Reshaping a minibinder against a Fis family transcriptional regulator

The target was a Fis family transcriptional regulator, or possibly one domain of it: MAGNKKPRKAYRPRAINPTVGIDVLERRTPMDIAQTTDLGIAYHVALDEMLKGRGTEEHWSTVVCALNITLVLTERGYGAGLIDVVKSALDGAVRTRDRARKFGKWGFDGDAMNYIRMSLELHDEQMRVTTKAVVLDALAEVHRRIDSGECFKEAA

The starting design was an 85-residue minibinder: SETWLDLDQKEKFLSMWRIVLKLLLYDNIRERKLAAGGVTEEEASEYTEEEKAKVDVDADEIIDVIKNNPEVTGEELLKLLNKSN

Co-folded model of the target and the binder:
Amino acid sequence: MAGNKKPRKAYRPRAINPTVGIDVLERRTPMDIAQTTDLGIAYHVALDEMLKGRGTEEHWSTVVCALNITLVLTERGYGAGLIDVVKSALDGAVRTRDRARKFGKWGFDGDAMNYIRMSLELHDEQMRVTTKAVVLDALAEVHRRIDSGECFKEAA
Amino acid sequence: SETWLDLDQKEKFLSMWRIVLKLLLYDNIRERKLAAGGVTEEEASEYTEEEKAKVDVDADEIIDVIKNNPEVTGEELLKLLNKSN
Repeated sequence: MAGNKKPRKAYRPRAINPTVGIDVLERRTPMDIAQTTDLGIAYHVALDEMLKGRGTEEHWSTVVCALNITLVLTERGYGAGLIDVVKSALDGAVRTRDRARKFGKWGFDGDAMNYIRMSLELHDEQMRVTTKAVVLDALAEVHRRIDSGECFKEAA
Repeated sequence: SETWLDLDQKEKFLSMWRIVLKLLLYDNIRERKLAAGGVTEEEASEYTEEEKAKVDVDADEIIDVIKNNPEVTGEELLKLLNKSN
């Protein structure tokens, strides 16, 4: 416990370095399972309510928040091969919002639900394998996109 | 075509951030206990009411920084997360 907290970071210089594995292990100690379960419960409750016809804008927003974090992490290499799945999930979320504005009901269509389930499974894996700095950077990026109006949404 | 981004969505994202920040703060406590030695992984993850209260306070302070500093970086947030005070 020196006066300087400089443990090695997983994403240090040159990604392919034999000692990076040691830094990754020190930095990728899994987050507390009880707390990650609380986050997962929020997603599952929101999805379940949407499926059962009791969805609200708040449930939709919970899912969309998770999907935006997932999108940023995927763009940054965590599960990059699944980026089209994540984008399809976000497209589905947009369809749901547009439909809810007309009819007052918050529900995902079947395709949206499938992509969202796949994307939230990816999110759970991302949170297990990433570092605190990468997660914090992703949160700051999502906040910046929201502040600037630069969110995922391309209807036209 | 309207974005989904509005004031209510911004506050919802901050609420989700609070959850994630608390996960990271609890992880810091667990790591400190393990580094000090003499406990198992399970014992390190048993948080006292005092630890839980401090996590709540620290998460709220970090959220305030995020709300007031839109250009804050993950490295700056990590420094805040790792401060003991």

The site was mostly helical. The binder's first helix lay across a largely hydrophobic surface that included the target's Leu39, Cys65, Leu139 and Ile146, with charged residues such as Glu58, Lys132 and Asp147 around it. The binder's N-terminal loop reached the target's Asn68 and Phe152, while its fourth helix rested against the target's Leu136.

All structures and binding effects described here were computed predictions, not measurements. Each trial altered the best design so far, the incumbent, and was compared with it.

Trial 1 made E75D in the fourth helix, where the glutamate grazed the target's Ala133. The prediction was essentially unchanged, and the starting design stayed. The aspartate lightly brushed the target's Ala133 and Asp137. Shortening such a peripheral side chain while keeping its charge probably altered little.

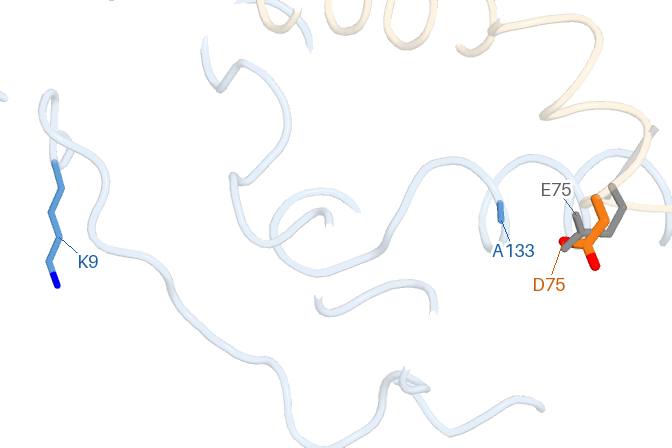
E75D beside the target's Lys9 and Ala133, with the old side chain in gray, the new one in orange and target residues in blue. Dashes in these pictures mark polar contacts in a single prediction; some don't hold up in repeat predictions, and the text doesn't count them.

Trial 2 combined E2Y and K12S. The loop residue Glu2 skimmed the target's Arg97 and Lys153, while Lys12, in the first helix, formed a salt bridge with the target's Glu58 and a hydrogen bond to its Thr62. The pair came out level and was not kept. Tyr2 settled against the target's Lys87 and Phe152, and Ser12 lost both polar bonds. A gain may have offset a loss, or neither mattered much.

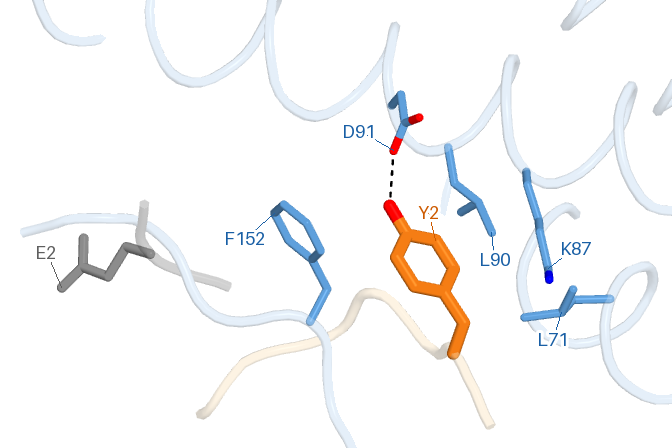
E2Y near the target's Lys87 and Phe152, with the old binder overlaid on the new pose.

Trial 3 introduced L77P and L78F, replacing two fourth-helix leucines that leaned on the target's Leu136. The variant was expected to be a much weaker binder. It could not be placed reliably on the target, so its contacts were unknown. Proline may have disrupted the helix, although the bulkier phenylalanine could have contributed.

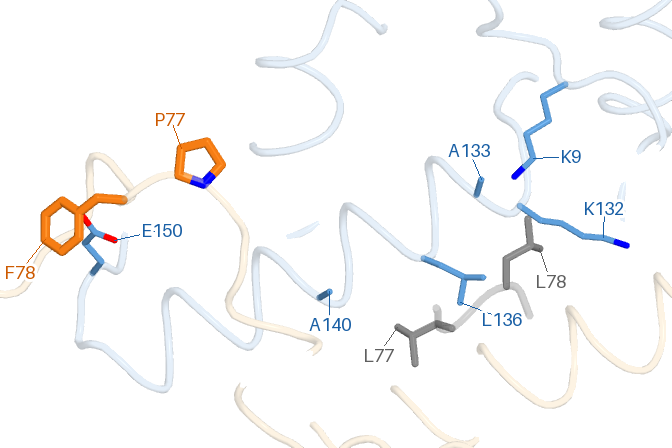
L77P and L78F overlaid on the earlier design's pose, near the target's Ala133, Leu136 and Ala140.

Trial 4 made L14E and Y26L in the first helix. Leu14 only just reached the target's His143, and Tyr26 had no consistent partner. The prediction hardly moved, leaving the incumbent in place. Glu14 made no lasting contact and Leu26 grazed the target's Gln35, suggesting that both positions were marginal in this design.

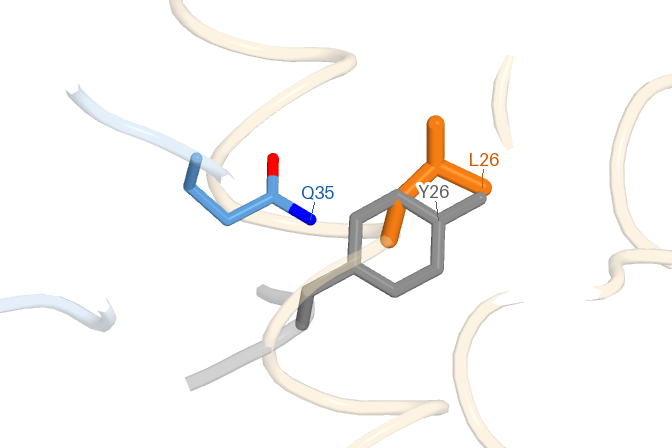
Y26L beside the target's Gln35.

Trial 5 tried S1I at the N-terminus, where the serine brushed the target's Lys153. It finished about even and was set aside. Although the binder shifted, the isoleucine made the same faint contact, so its hydrophobic bulk apparently found little use.

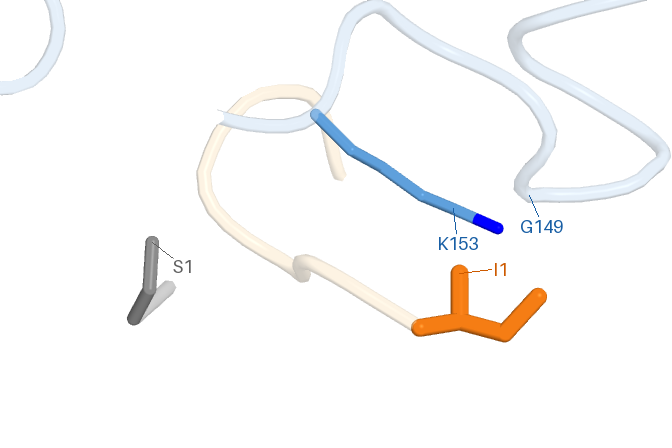
S1I near the target's Gly149 and Lys153, with the old binder overlaid on the new pose.

Trial 6 paired W4Y with L7K in the N-terminal loop. Trp4 lay against the target's Val64, Asn68 and Cys151 and hydrogen-bonded to the backbone of its Phe152, while Leu7 had no regular contact. This variant came out ahead in the prediction and became the incumbent. Tyr4 met the target's Leu90 and Val94, Lys7 reached its Asp147, and the binder's Leu5 picked up the target's Asn68. The smaller ring may have let the loop settle onto a hydrophobic patch, and lysine suited an acidic neighbor, but neither substitution was tested alone.

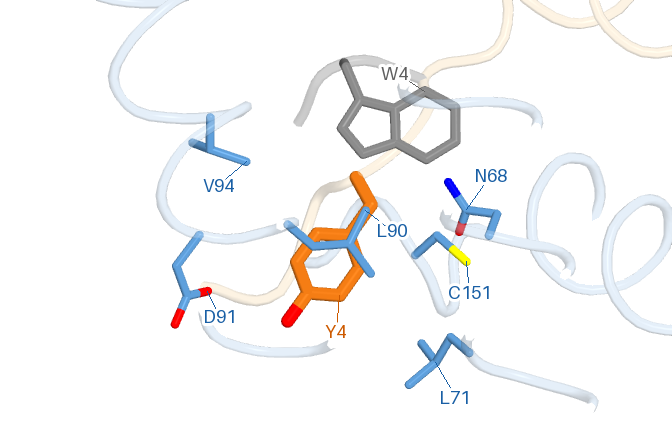
W4Y among the target's Asn68, Leu90, Val94 and Cys151, with the old binder overlaid on the new pose.

Trial 7 made L21A and L77G, trimming leucines that touched the target's Leu139 and Leu136, respectively. The design fell far behind in the prediction. Ala21 lost its contact, Gly77 scarcely reached the target's Leu136, and the binder moved. Lost hydrophobic packing was a likely cause, perhaps compounded by glycine loosening the fourth helix.

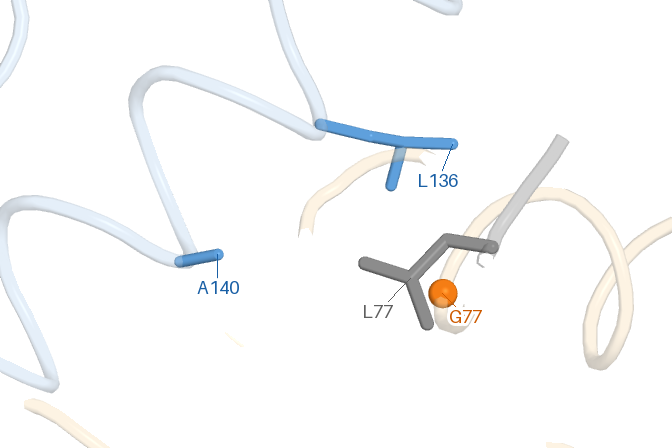
L77G beside the target's Leu136 and Ala140.

Trial 8 tested S1Q, at a serine with no stable target contact in this incumbent. Predicted binding stayed about the same, and the serine remained. The glutamine did rest against the target's Lys153, but a contact at a presumably mobile chain end seemed to be worth little.

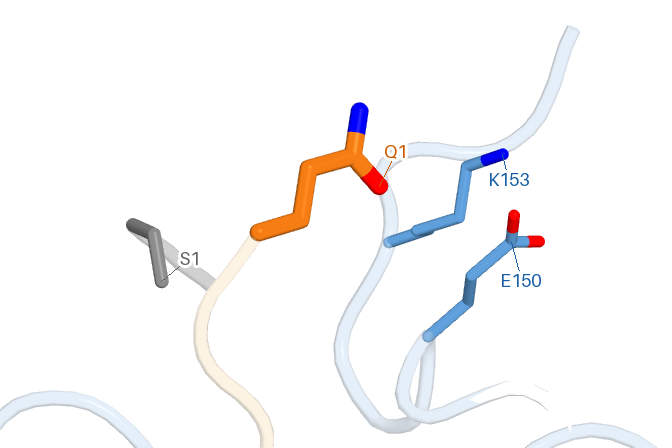
S1Q near the target's Glu150 and Lys153, with the old binder overlaid on the new pose.

Trial 9 made L77R alone, replacing a leucine that sat against the target's Leu136. A much weaker binder was predicted. The arginine lay against the target's Ala140 instead, and hydrogen bonds to its Thr62 and Lys132 disappeared elsewhere. A long, charged side chain was probably a poor replacement on this hydrophobic patch. The result also suggested that losing Leu77 had contributed to the setbacks in trials 3 and 7.

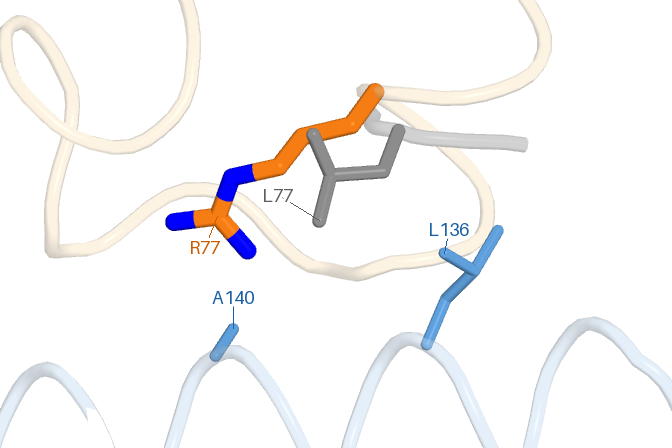
L77R beside the target's Leu136 and Ala140.

Trial 10 combined F13W and L21G in the first helix. Phe13 nestled among the target's Cys65, Ile69, Leu139, Val142, His143 and Ile146, and the binder's Leu21 also touched that Leu139. The pair came out behind in the prediction. Trp13 kept all those partners except His143, while Gly21 lost touch with the target. Either crowding by the larger ring or glycine's poor packing and low helix propensity could have been responsible.

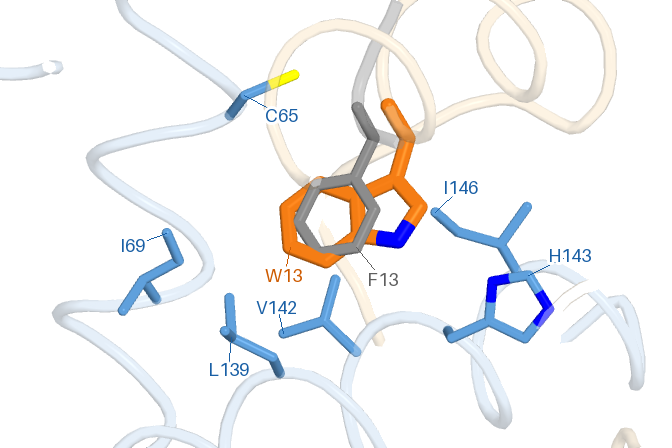
F13W among the target's Cys65, Ile69, Leu139, Val142, His143 and Ile146.

Trial 11 made D6E and K67R. Asp6, in the loop, formed a salt bridge with the target's Arg101, and Lys67, in the third helix, skimmed its His143. The result was effectively a tie, so neither was retained. Glu6 bridged to both Arg97 and Arg101 of the target, while Arg67 remained peripheral. The extra salt bridge may have been worth little, or been offset as the binder's Lys12 lost the target's Thr62.

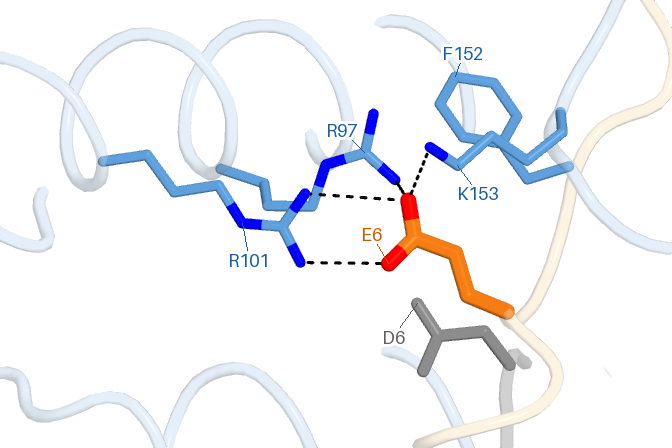
D6E with the target's Arg97, Arg101, Phe152 and Lys153.

Trial 12 introduced M16Y and L21V in the first helix. Met16 touched the target's Thr62 and Cys65, and Leu21 its Leu139. Expected to be a stronger binder, this variant took over as the incumbent. Tyr16 kept the methionine's partners and added the target's Leu39, Ala66 and Ile69, whereas Val21 made only glancing contacts. The aromatic ring plausibly filled the hydrophobic surface more fully, though its effect could not be separated from the valine's.

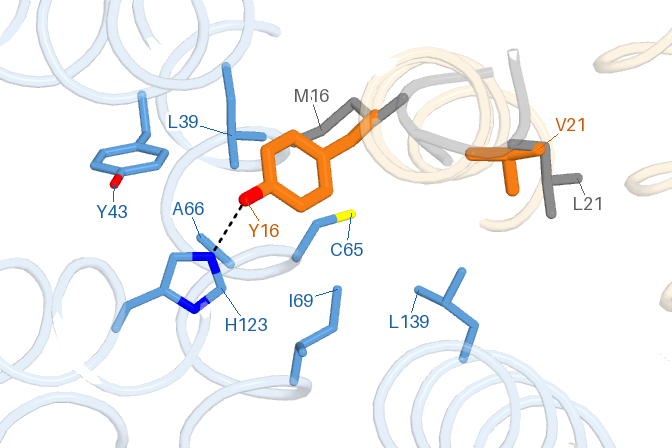
M16Y and L21V with the target's Leu39, Cys65, Ala66, Ile69 and Leu139.

Trial 13 tried E2D, shortening a loop glutamate that by then formed a salt bridge with the target's Arg97. There was no appreciable change in the prediction, and the incumbent stood. Asp2 gave up the bridge and merely brushed the target's Leu71 and Arg145, which suggested that this charge pair was dispensable.

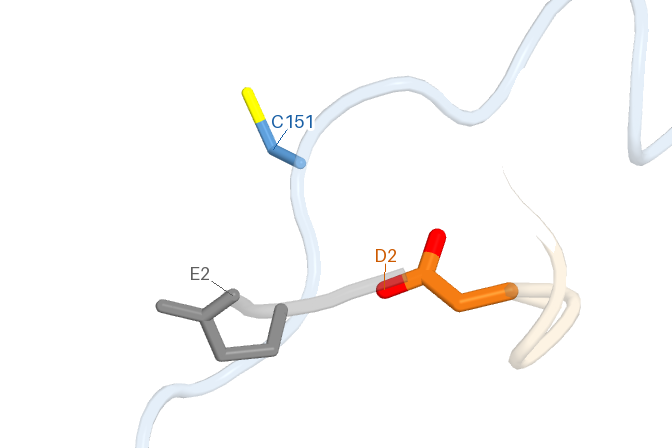
E2D near the target's Cys151, with the old binder overlaid on the new pose.

Trial 14 paired F13N with D27Y in the first helix. In this incumbent, Phe13 contacted the target's Ser61 and Cys65, and Asp27 formed a salt bridge with its Lys132. The prediction put the variant far behind. Asn13 touched the target's Cys65 and Ile146, while Tyr27 stayed against its Lys132 without the charge pairing. Placing a polar amide in hydrophobic surroundings was probably costly, but the change at position 27 may also have hurt.

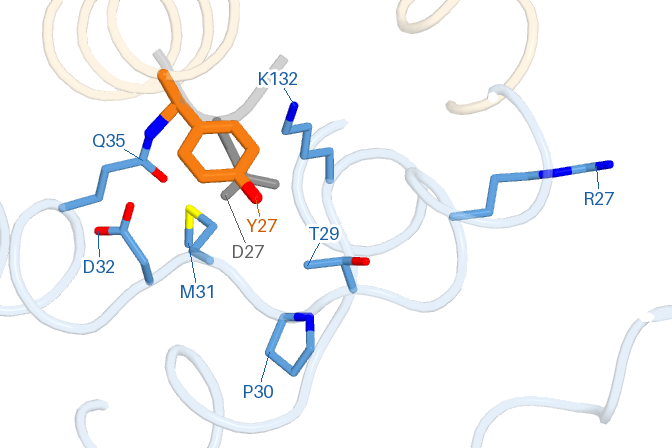
D27Y near the target's Met31, Asp32, Gln35 and Lys132.

Trial 15 made G74R in the fourth helix, where the glycine backbone hydrogen-bonded to the target's Asp137. This was expected to be a weaker binder. Arg74 formed a salt bridge with that aspartate, but the binder shifted, and its Pro70 and Val72 lost their backbone hydrogen bonds to the target's Arg144. Glycine may have allowed a close approach that a large side chain prevented.

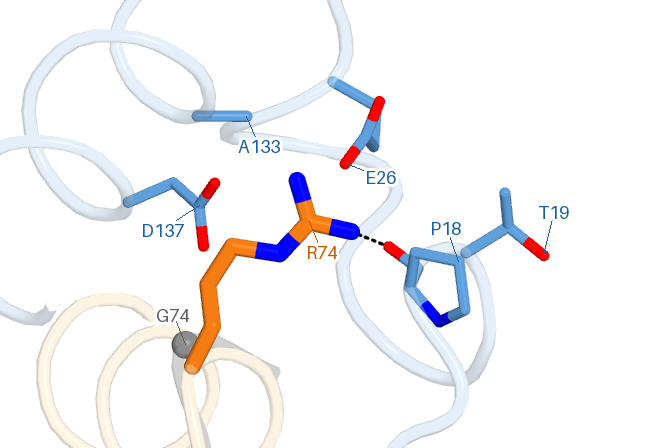
G74R near the target's Ala133 and Asp137, with the old binder overlaid on the new pose.

Trial 16 tested W17A in the first helix, where the tryptophan lay against the target's Leu139, Val142, His143 and Ile146. The variant came out far ahead in the prediction and became the incumbent. Ala17 touched only the target's Leu139, but the binder's Phe13 regained that same leucine and its Leu14 settled against the target's His143. The tryptophan had probably crowded its neighbors despite its many contacts, and alanine, which favors helices, may have let the whole helix seat better.

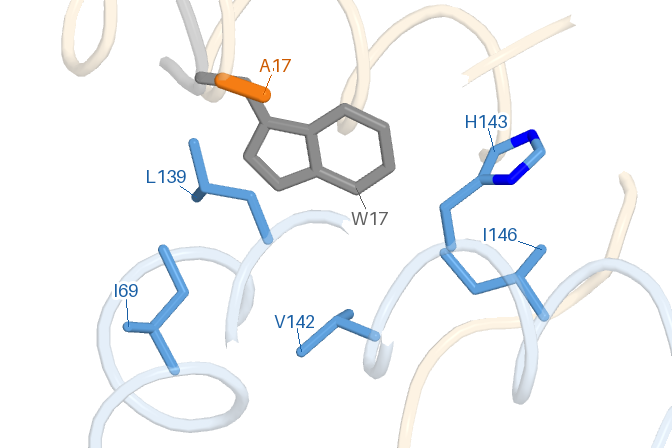
W17A among the target's Ile69, Leu139, Val142, His143 and Ile146.

Trial 17 combined E2R and D27N. Glu2 now made a backbone hydrogen bond to the target's Arg145, while Asp27 touched its Met31 and paired with its Lys132. The two designs were about level, so the incumbent stayed. Arg2 made only light contacts, and Asn27 hydrogen-bonded to the target's Lys132. A neutral polar group of similar size could apparently stand in for the aspartate.

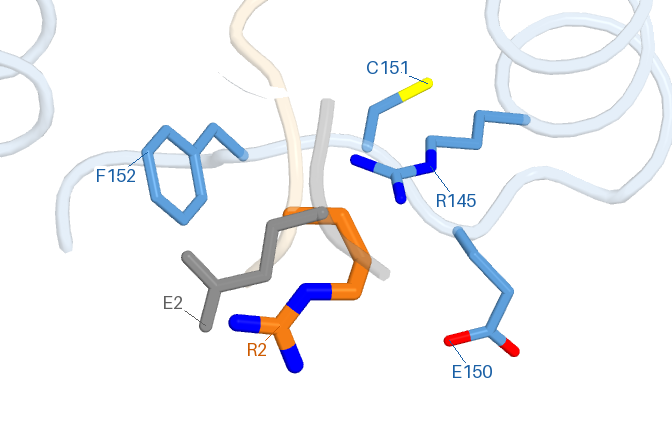
E2R near the target's Arg145, Glu150, Cys151 and Phe152.

Trial 18 made K67R alone, at the third-helix lysine that grazed the target's His143. Predicted binding was much the same, and the substitution was not adopted. The arginine kept both the charge and the faint contact, which probably explained the tie.

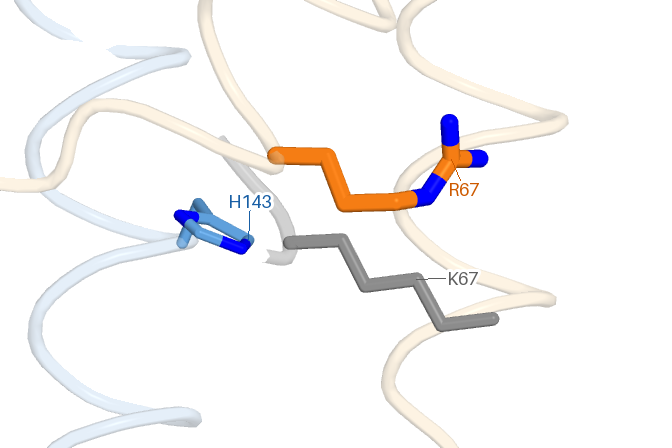
K67R beside the target's His143.

The best design overall came from trial 16 and carried W4Y, L7K, M16Y, W17A and L21V. Its interface was modelled with confidence, and it was expected to be a much stronger binder than the starting design.

Its sequence was: SETYLDKDQKEKFLSYARIVVKLLLYDNIRERKLAAGGVTEEEASEYTEEEKAKVDVDADEIIDVIKNNPEVTGEELLKLLNKSN

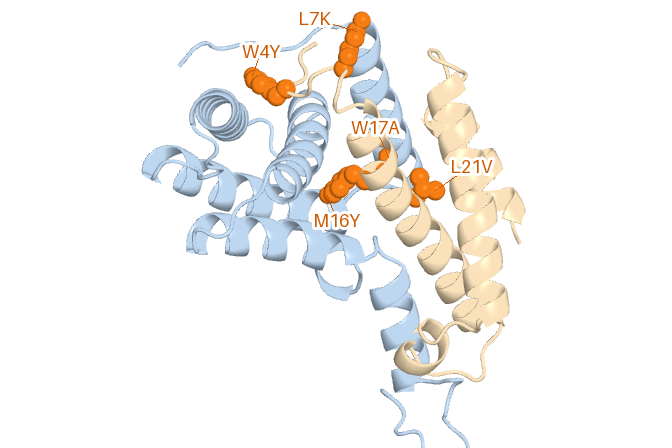
The final complex, with the target in pale blue, the binder in pale orange and side chains that differ from the start as orange spheres.

Against this target, the predictions favored a first helix with a hydrophobic face of well-matched sizes. Phenylalanine at binder position 13 and tyrosine at 16 covered the surface around the target's Cys65 and Ile69, with a small alanine at 17 facing its Leu139. The binder's Val20, Leu23 and Leu24 extended that face, though they were never varied. In the fourth helix, the predictions favored leucine at 77 against the target's Leu136 and glycine at 74 beside its Asp137. In the loop, they favored tyrosine at 4 together with lysine at 7. Either aspartate or asparagine at 27 served as a partner for the target's Lys132, and the substitutions tried at binder positions 1, 2, 67 and 75 made little difference.

The predictions argued against tryptophan at 17 and arginine at 74 or 77. On the less certain evidence of paired substitutions, they also disfavored proline or glycine at 77, replacing the binder's Phe13, and going smaller than valine at 21. Throughout, an added contact or salt bridge seemed to matter less than whether a side chain let the surrounding hydrophobic surfaces fit together.